Side-chain replacements in a minibinder against an antitoxin domain

Our target was the antitoxin Xre/MbcA/ParS-like toxin-binding domain-containing protein.

Target sequence: MESEKLITKAIDALYQHAESLFDSKGDFDRWLDTPNFFTDKHPPRELLNNIEGINFIESRLTAMEYGDNI

Starting binder sequence: MSELEREVTEIYEELSNAPATSDAIETILARLRRVAREYRDENPEHAEVLLRIAKAVYRLLRENSSEGDIAIIKNDLMELLAIFRRRLRRARER

Co-folded model of the target and the binder:
């Protein structure tokens, strides 16, 4: 119950950050469904089930923004 | 549209039309490095981001050779350039 609220808030914050990086929510949703090297060739959406995974995606968005990598 | 944004847009279009091969992507990275150096004095922060993108993608190409992996790398570079272009546009409008 409380964990679900925290995950929902974290996902909402993630979409707010993505709004500055992607042209649309649809473009971000497409990226979430597409394997990429920022998430080890897995669709990023697979990581949105827990806070650790959401925080990892947040860090990957920042890396993409500044040209950093693993 | 700034001149840097125009040059990055041209690189993005060249990339989108390029085959997903290491050689084609490396040609794109060389062009990115040239553009970054050309604009380093004007905007060192943006130039540094472009050089970091080129370095990250070059490393991926060196470490991955399968046709499938190179296709993913091409798409990743396209996403990175799209994000960079949006940063340029938003910075100009602020």

Every structure and binding outcome here came from prediction rather than measurement.

We began with R59T+I72L, and predicted binding was essentially unaffected. In the binder's third helix, Thr59 gave up arginine's hydrogen bond to the backbone of target Ile70. In its fourth, Leu72 stayed against target Phe37 and Lys41 while trading Asn36 for Pro35. The starting design remained the baseline.

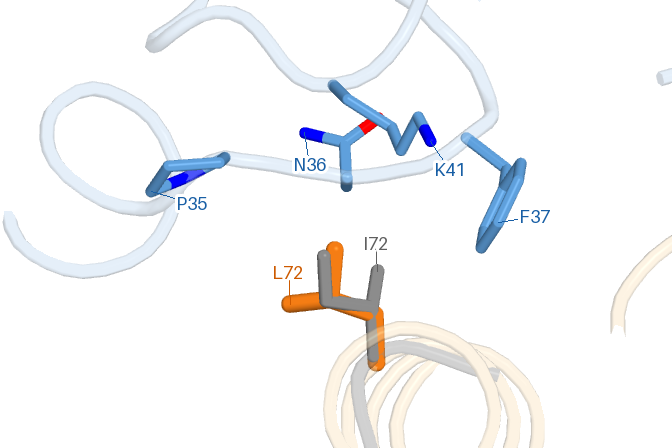
I72L is shown with target Pro35, Asn36, Phe37 and Lys41, the old side chain gray, the new one orange and the target's residues blue. Each close-up shows one of several predicted models, with close polar atoms joined by dashes; the description keeps to bonds found in a majority of the models.

D76G+I83P, in the fourth helix, strongly disfavored predicted binding. Asp76 had hydrogen-bonded to the backbone of target Phe37, and Ile83 had rested on target Leu21 and Met64. The mutant could not be placed reliably on the target. Glycine and proline both destabilize helices, so the helix itself may have suffered.

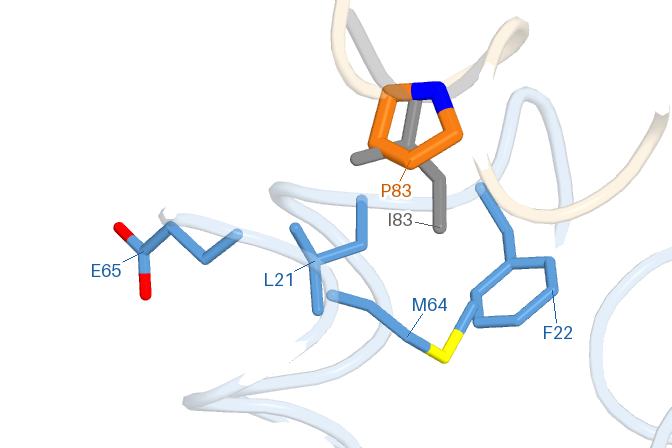
I83P is shown with target Leu21, Phe22, Met64 and Glu65.

With L60H+R90Y in place, the binder fell far below the baseline in the predictions. His60, in the third helix, still met target Phe37 and added a hydrogen bond to the Ile70 backbone. Tyr90 touched target Ser20 without arginine's backbone hydrogen bond, and binder Arg52 lost its salt bridge to target Asp68. Those losses, or a more polar neighbor for Phe37, could have been responsible.

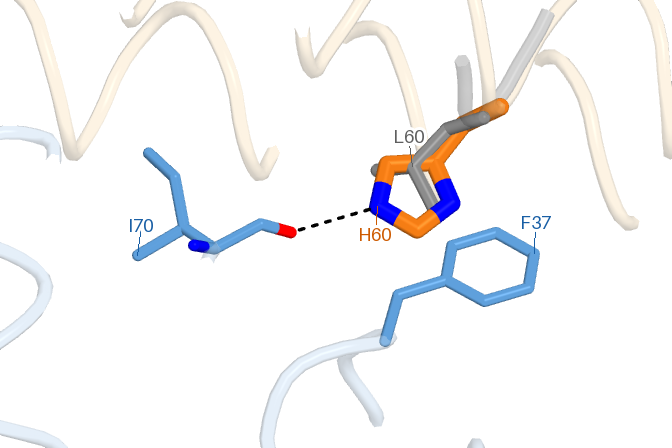
L60H is shown with target Phe37 and Ile70.

Next we examined I83L+R87K, and predicted binding was greatly diminished. Leu83 kept isoleucine's target partners, Leu21 and Met64. Lys87, a turn further along, only grazed target Glu65 and Tyr66, where arginine had bonded to the Glu65 backbone and lain against the ring. The pairing left the cause unresolved.

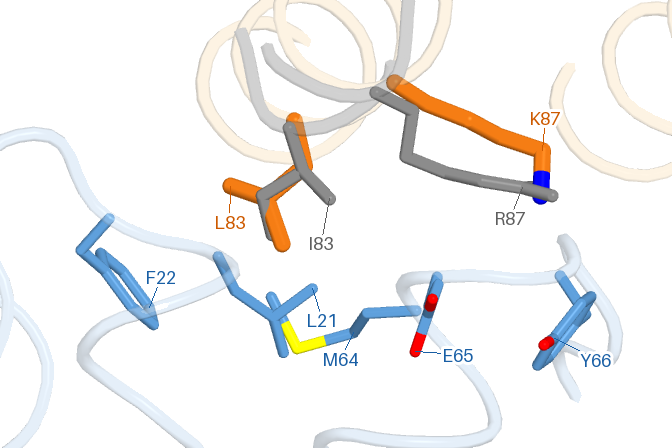
I83L+R87K is shown with target Leu21, Phe22, Met64, Glu65 and Tyr66.

R52M+R87Q was computed to weigh heavily against binding. Met52, in the third helix, still touched target Gly67 and Asp68 but could form no salt bridge. Gln87 hydrogen-bonded to target Glu65 and left Tyr66. Removing positive charge opposite this acidic stretch was plausibly costly.

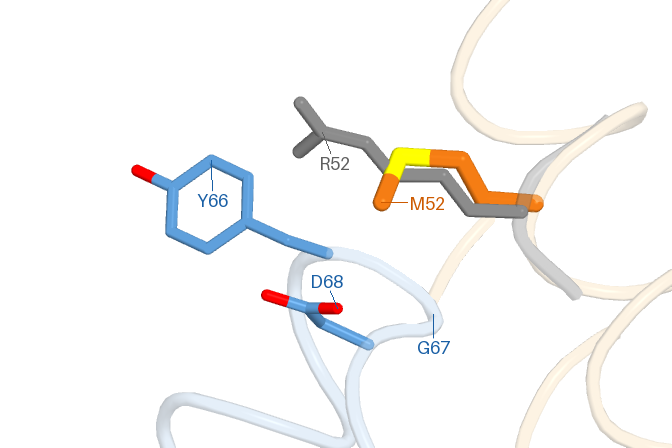
R52M is shown with target Tyr66, Gly67 and Asp68.

With R86K, the binder was predicted to outperform the baseline. Arg86, late in the fourth helix, had lain on target Leu21 and Phe22 and formed a salt bridge with Asp23. Lysine gave up that bridge, kept the packing, reached Ser20, and hydrogen-bonded to the backbones of Glu19 and Phe22. Its compact ammonium group probably suited the carbonyls exposed where a target helix ends. This mutant became the baseline.

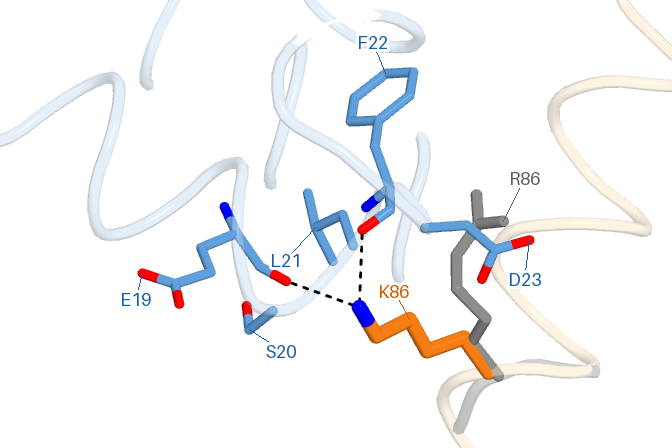
R86K is shown with target Glu19, Ser20, Leu21, Phe22 and Asp23.

We then tried V49I+R52H, and modelled binding was diminished. Both third-helix positions kept their target partners, Tyr66 for Ile49 and Gly67 for His52. Binder Ile53 gained a backbone hydrogen bond with Gly67, but Ala56 and Leu60 came away from target Ile70, hinting that the target's tail had shifted.

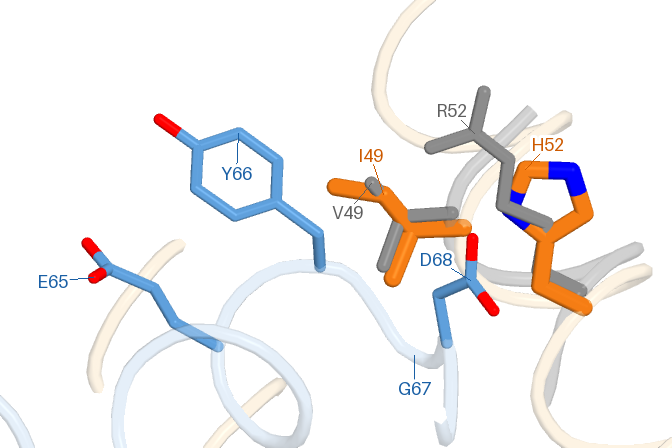
V49I+R52H is shown with target Glu65, Tyr66, Gly67 and Asp68.

R59Y+R89Y markedly disfavored predicted binding. Position 59 had no stable target partner before or after, whereas Tyr89, in the fourth helix, lost the salt bridge that arginine made with target Asp23 in this baseline. Packing on target Ile70 and Phe38 also slipped elsewhere. The lost bridge was the more obvious suspect.

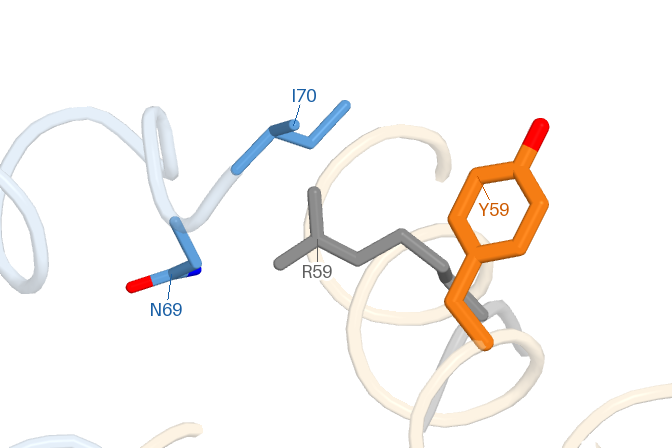
R59Y is shown with target Asn69 and Ile70.

Carrying D76E, the binder was predicted to underperform the baseline by a wide margin. Glutamate still touched target Asn36 and bonded to the Phe37 backbone, but binder Leu60 lost target Ile70 and Leu80 lost Phe38. The extra methylene may have preserved the hydrogen bond at the expense of the surrounding fit.

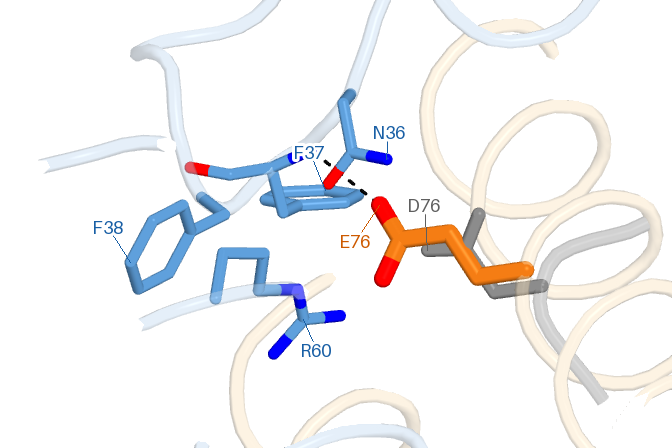
D76E is shown with target Asn36, Phe37, Phe38 and Arg60.

Our next replacement was R59K, which left predicted binding about the same. Neither side chain held the target steadily, and the loss of binder Ala56's contact with target Ile70 made little apparent difference. We kept the baseline.

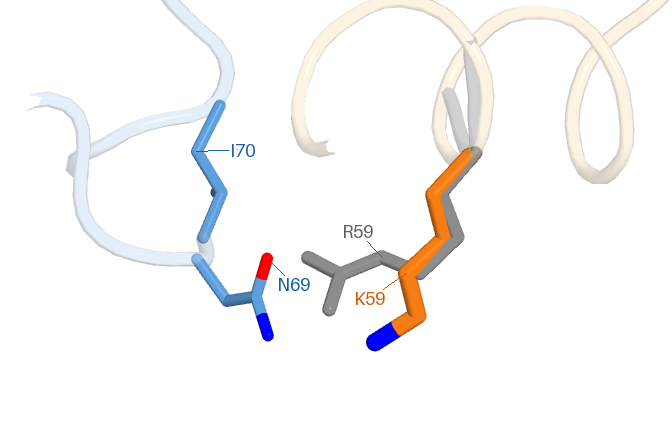
R59K is shown with target Asn69 and Ile70.

D69G, early in the fourth helix, was strongly unfavorable to modelled binding. Aspartate had lain against target Phe37 and paired with Lys41; glycine scarcely reached Phe37 and had no charge to offer. The missing salt bridge, the missing packing and a looser helix could all have contributed.

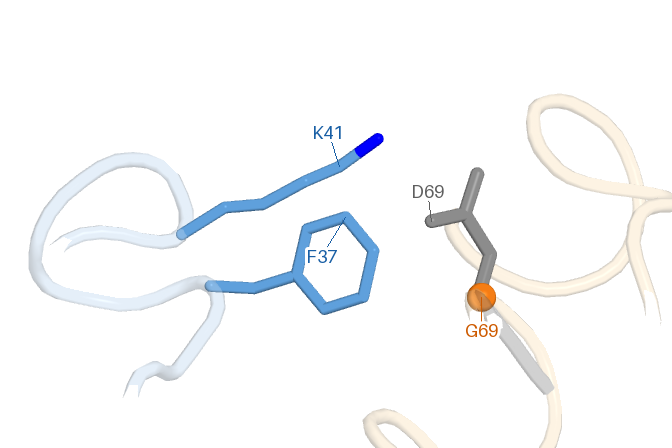
D69G is shown with target Phe37 and Lys41.

With K86E in place, the binder trailed far behind the baseline, and the prediction found no dependable bound arrangement. Glutamate could not donate lysine's hydrogen bonds to the backbones of target Glu19 and Phe22, and its charge was probably repelled near Asp23.

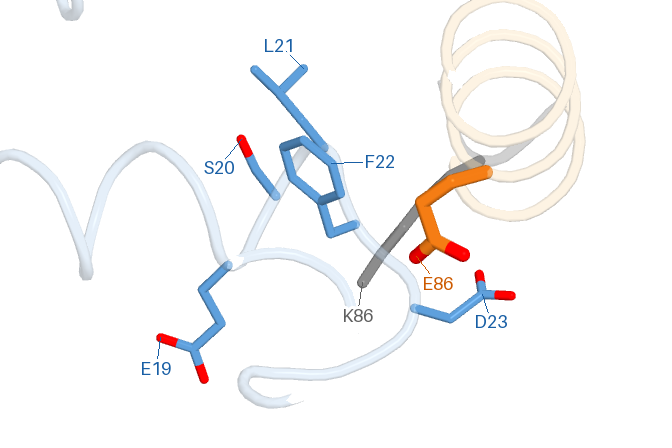
K86E is shown with target Glu19, Ser20, Leu21, Phe22 and Asp23.

We turned to L80Q, and predicted binding dropped sharply. Leucine, midway along the fourth helix, had nestled against target Phe38 and Met64. Glutamine left both and hydrogen-bonded to target Asn69, apparently poor compensation for that hydrophobic packing.

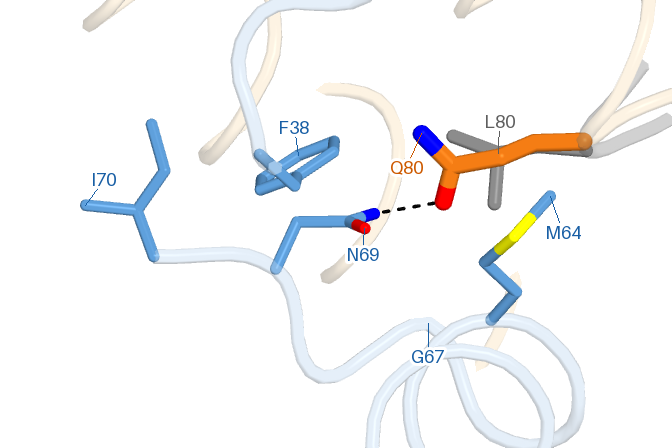
L80Q is shown with target Phe38, Met64, Gly67, Asn69 and Ile70.

E45F+L80Y strongly disfavored binding in the model. Phe45, in the third helix, lay against target Tyr66, which glutamate had only brushed. Tyr80 kept target Phe38 and Met64, reached Gly67 and hydrogen-bonded to Arg60. Yet binder Ala56 and Leu60 lost target Ile70, so the added bulk may have displaced the tail.

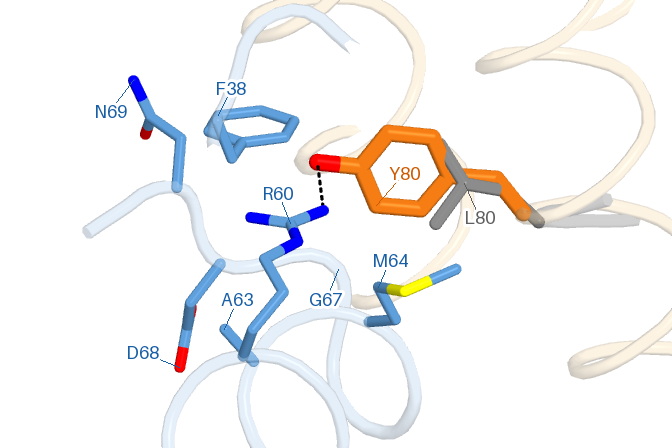
L80Y is shown with target Phe38, Arg60, Ala63, Met64, Gly67, Asp68 and Asn69.

With V49I+R87K, the binder was predicted to surpass the baseline. Ile49 stayed on target Tyr66. Lys87 kept the Glu65 salt bridge and Tyr66 contact that arginine had in this baseline, and also packed against Glu65. Binder Arg52 gained a hydrogen bond to the Tyr66 backbone, while Leu60 left target Ile70. Both replacements had appeared in unfavorable pairs, which cast suspicion on their earlier partners, R52H and I83L, although context could also have mattered. Neither was tested alone, and we carried both forward.

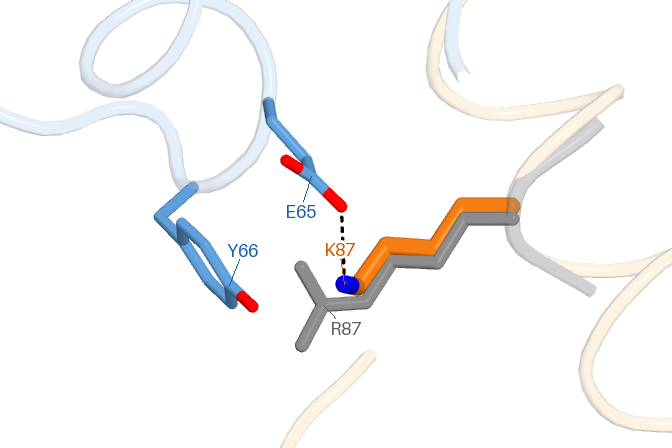
R87K is shown with target Glu65 and Tyr66.

We next examined A56L+I72M, and predicted binding was enhanced. Leu56, in the third helix, kept alanine's contact with target Ile70 and extended to Phe38. Met72 added target Pro35 to Asn36, Phe37 and Lys41. Elsewhere, binder Arg59 bonded to the Ile70 backbone and Lys87 to Tyr66, while Arg52 lost its Tyr66 bond. Fuller nonpolar packing was a likely reason for the gain, and the pair together entered the baseline.

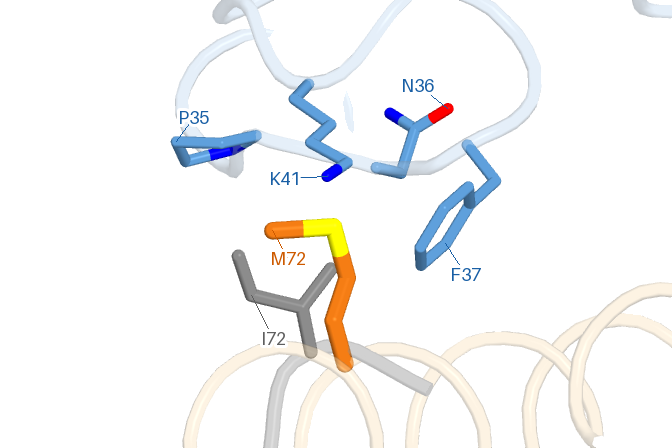
I72M is shown with target Pro35, Asn36, Phe37 and Lys41.

R59Y on its own had a roughly neutral influence on predicted binding. Tyrosine gave up arginine's hydrogen bonds to target Asn69 and the Ile70 backbone, so these seemed dispensable. That pointed to R89Y as the trouble in the earlier pair, albeit on a different baseline. Arg59 stayed.

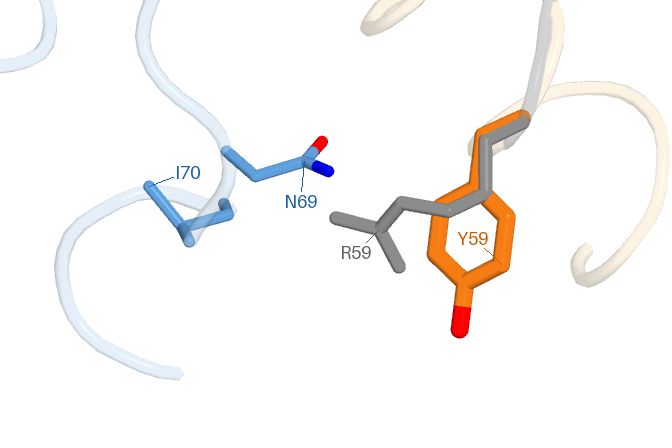
R59Y is shown with target Asn69 and Ile70.

With E79S in place, the binder about matched the baseline in the predictions. Glutamate, in the fourth helix, had touched target Phe22, Trp31 and Met64, while serine only skimmed the latter two. An acidic side chain probably gained little from that nonpolar surface, and the baseline stood.

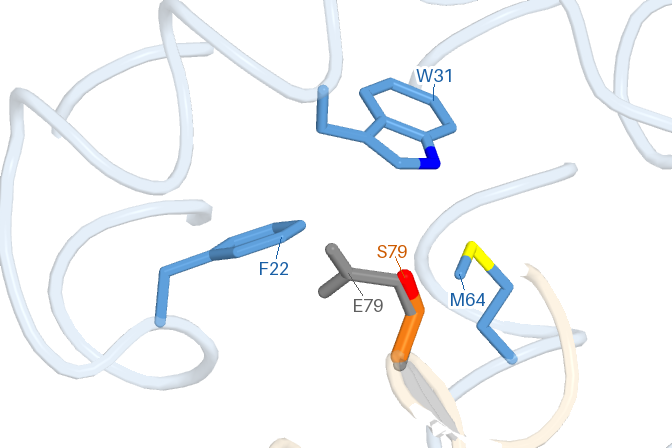
E79S is shown with target Phe22, Trp31 and Met64.

The best design overall carried V49I+A56L+I72M+R86K+R87K. It was predicted to bind far better than the starting design, with a confidently modelled interface.

Final binder sequence: MSELEREVTEIYEELSNAPATSDAIETILARLRRVAREYRDENPEHAEILLRIAKLVYRLLRENSSEGDIAMIKNDLMELLAIFRKKLRRARER

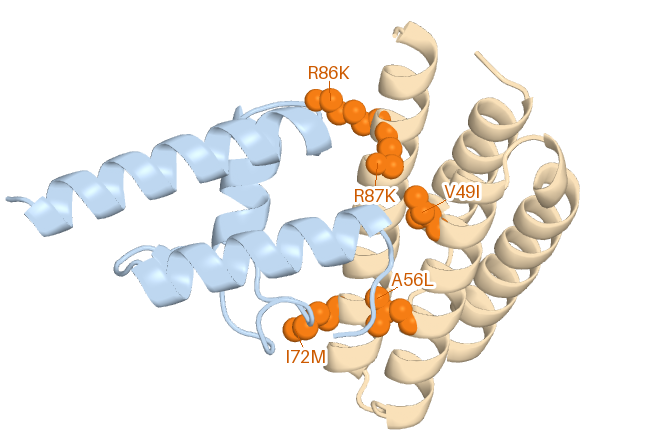
The final complex is shown with the target pale blue, the binder pale orange and the side chains that differ from the start as orange spheres.

So what did this target want? The predictions favored well-fitted nonpolar side chains on the binder's third and fourth helices: Leu80 against target Phe38 and Met64, and Leu56 with Met72, as a pair, around the target's Pro35 to Phe38 loop and Ile70. Binder Leu60 on target Phe37 and Ile83 on Leu21 and Met64 also looked worth keeping, though they were changed only in pairs.

Around that core, they favored short acidic side chains at binder positions 69 and 76, facing target Lys41 and the Phe37 backbone, and lysine at 86 for the backbones of target Glu19 and Phe22. Evidence from pairs supported Lys87 with Ile49 around target Glu65 and Tyr66, and keeping Arg52 and Arg89 opposite target Asp68 and Asp23. Binder positions 59 and 79 tolerated what was tried. The things to avoid, on these predictions, were an acid at 86, glutamine and possibly a bulky ring at 80, a longer side chain at 76, and glycine or proline in the fourth helix.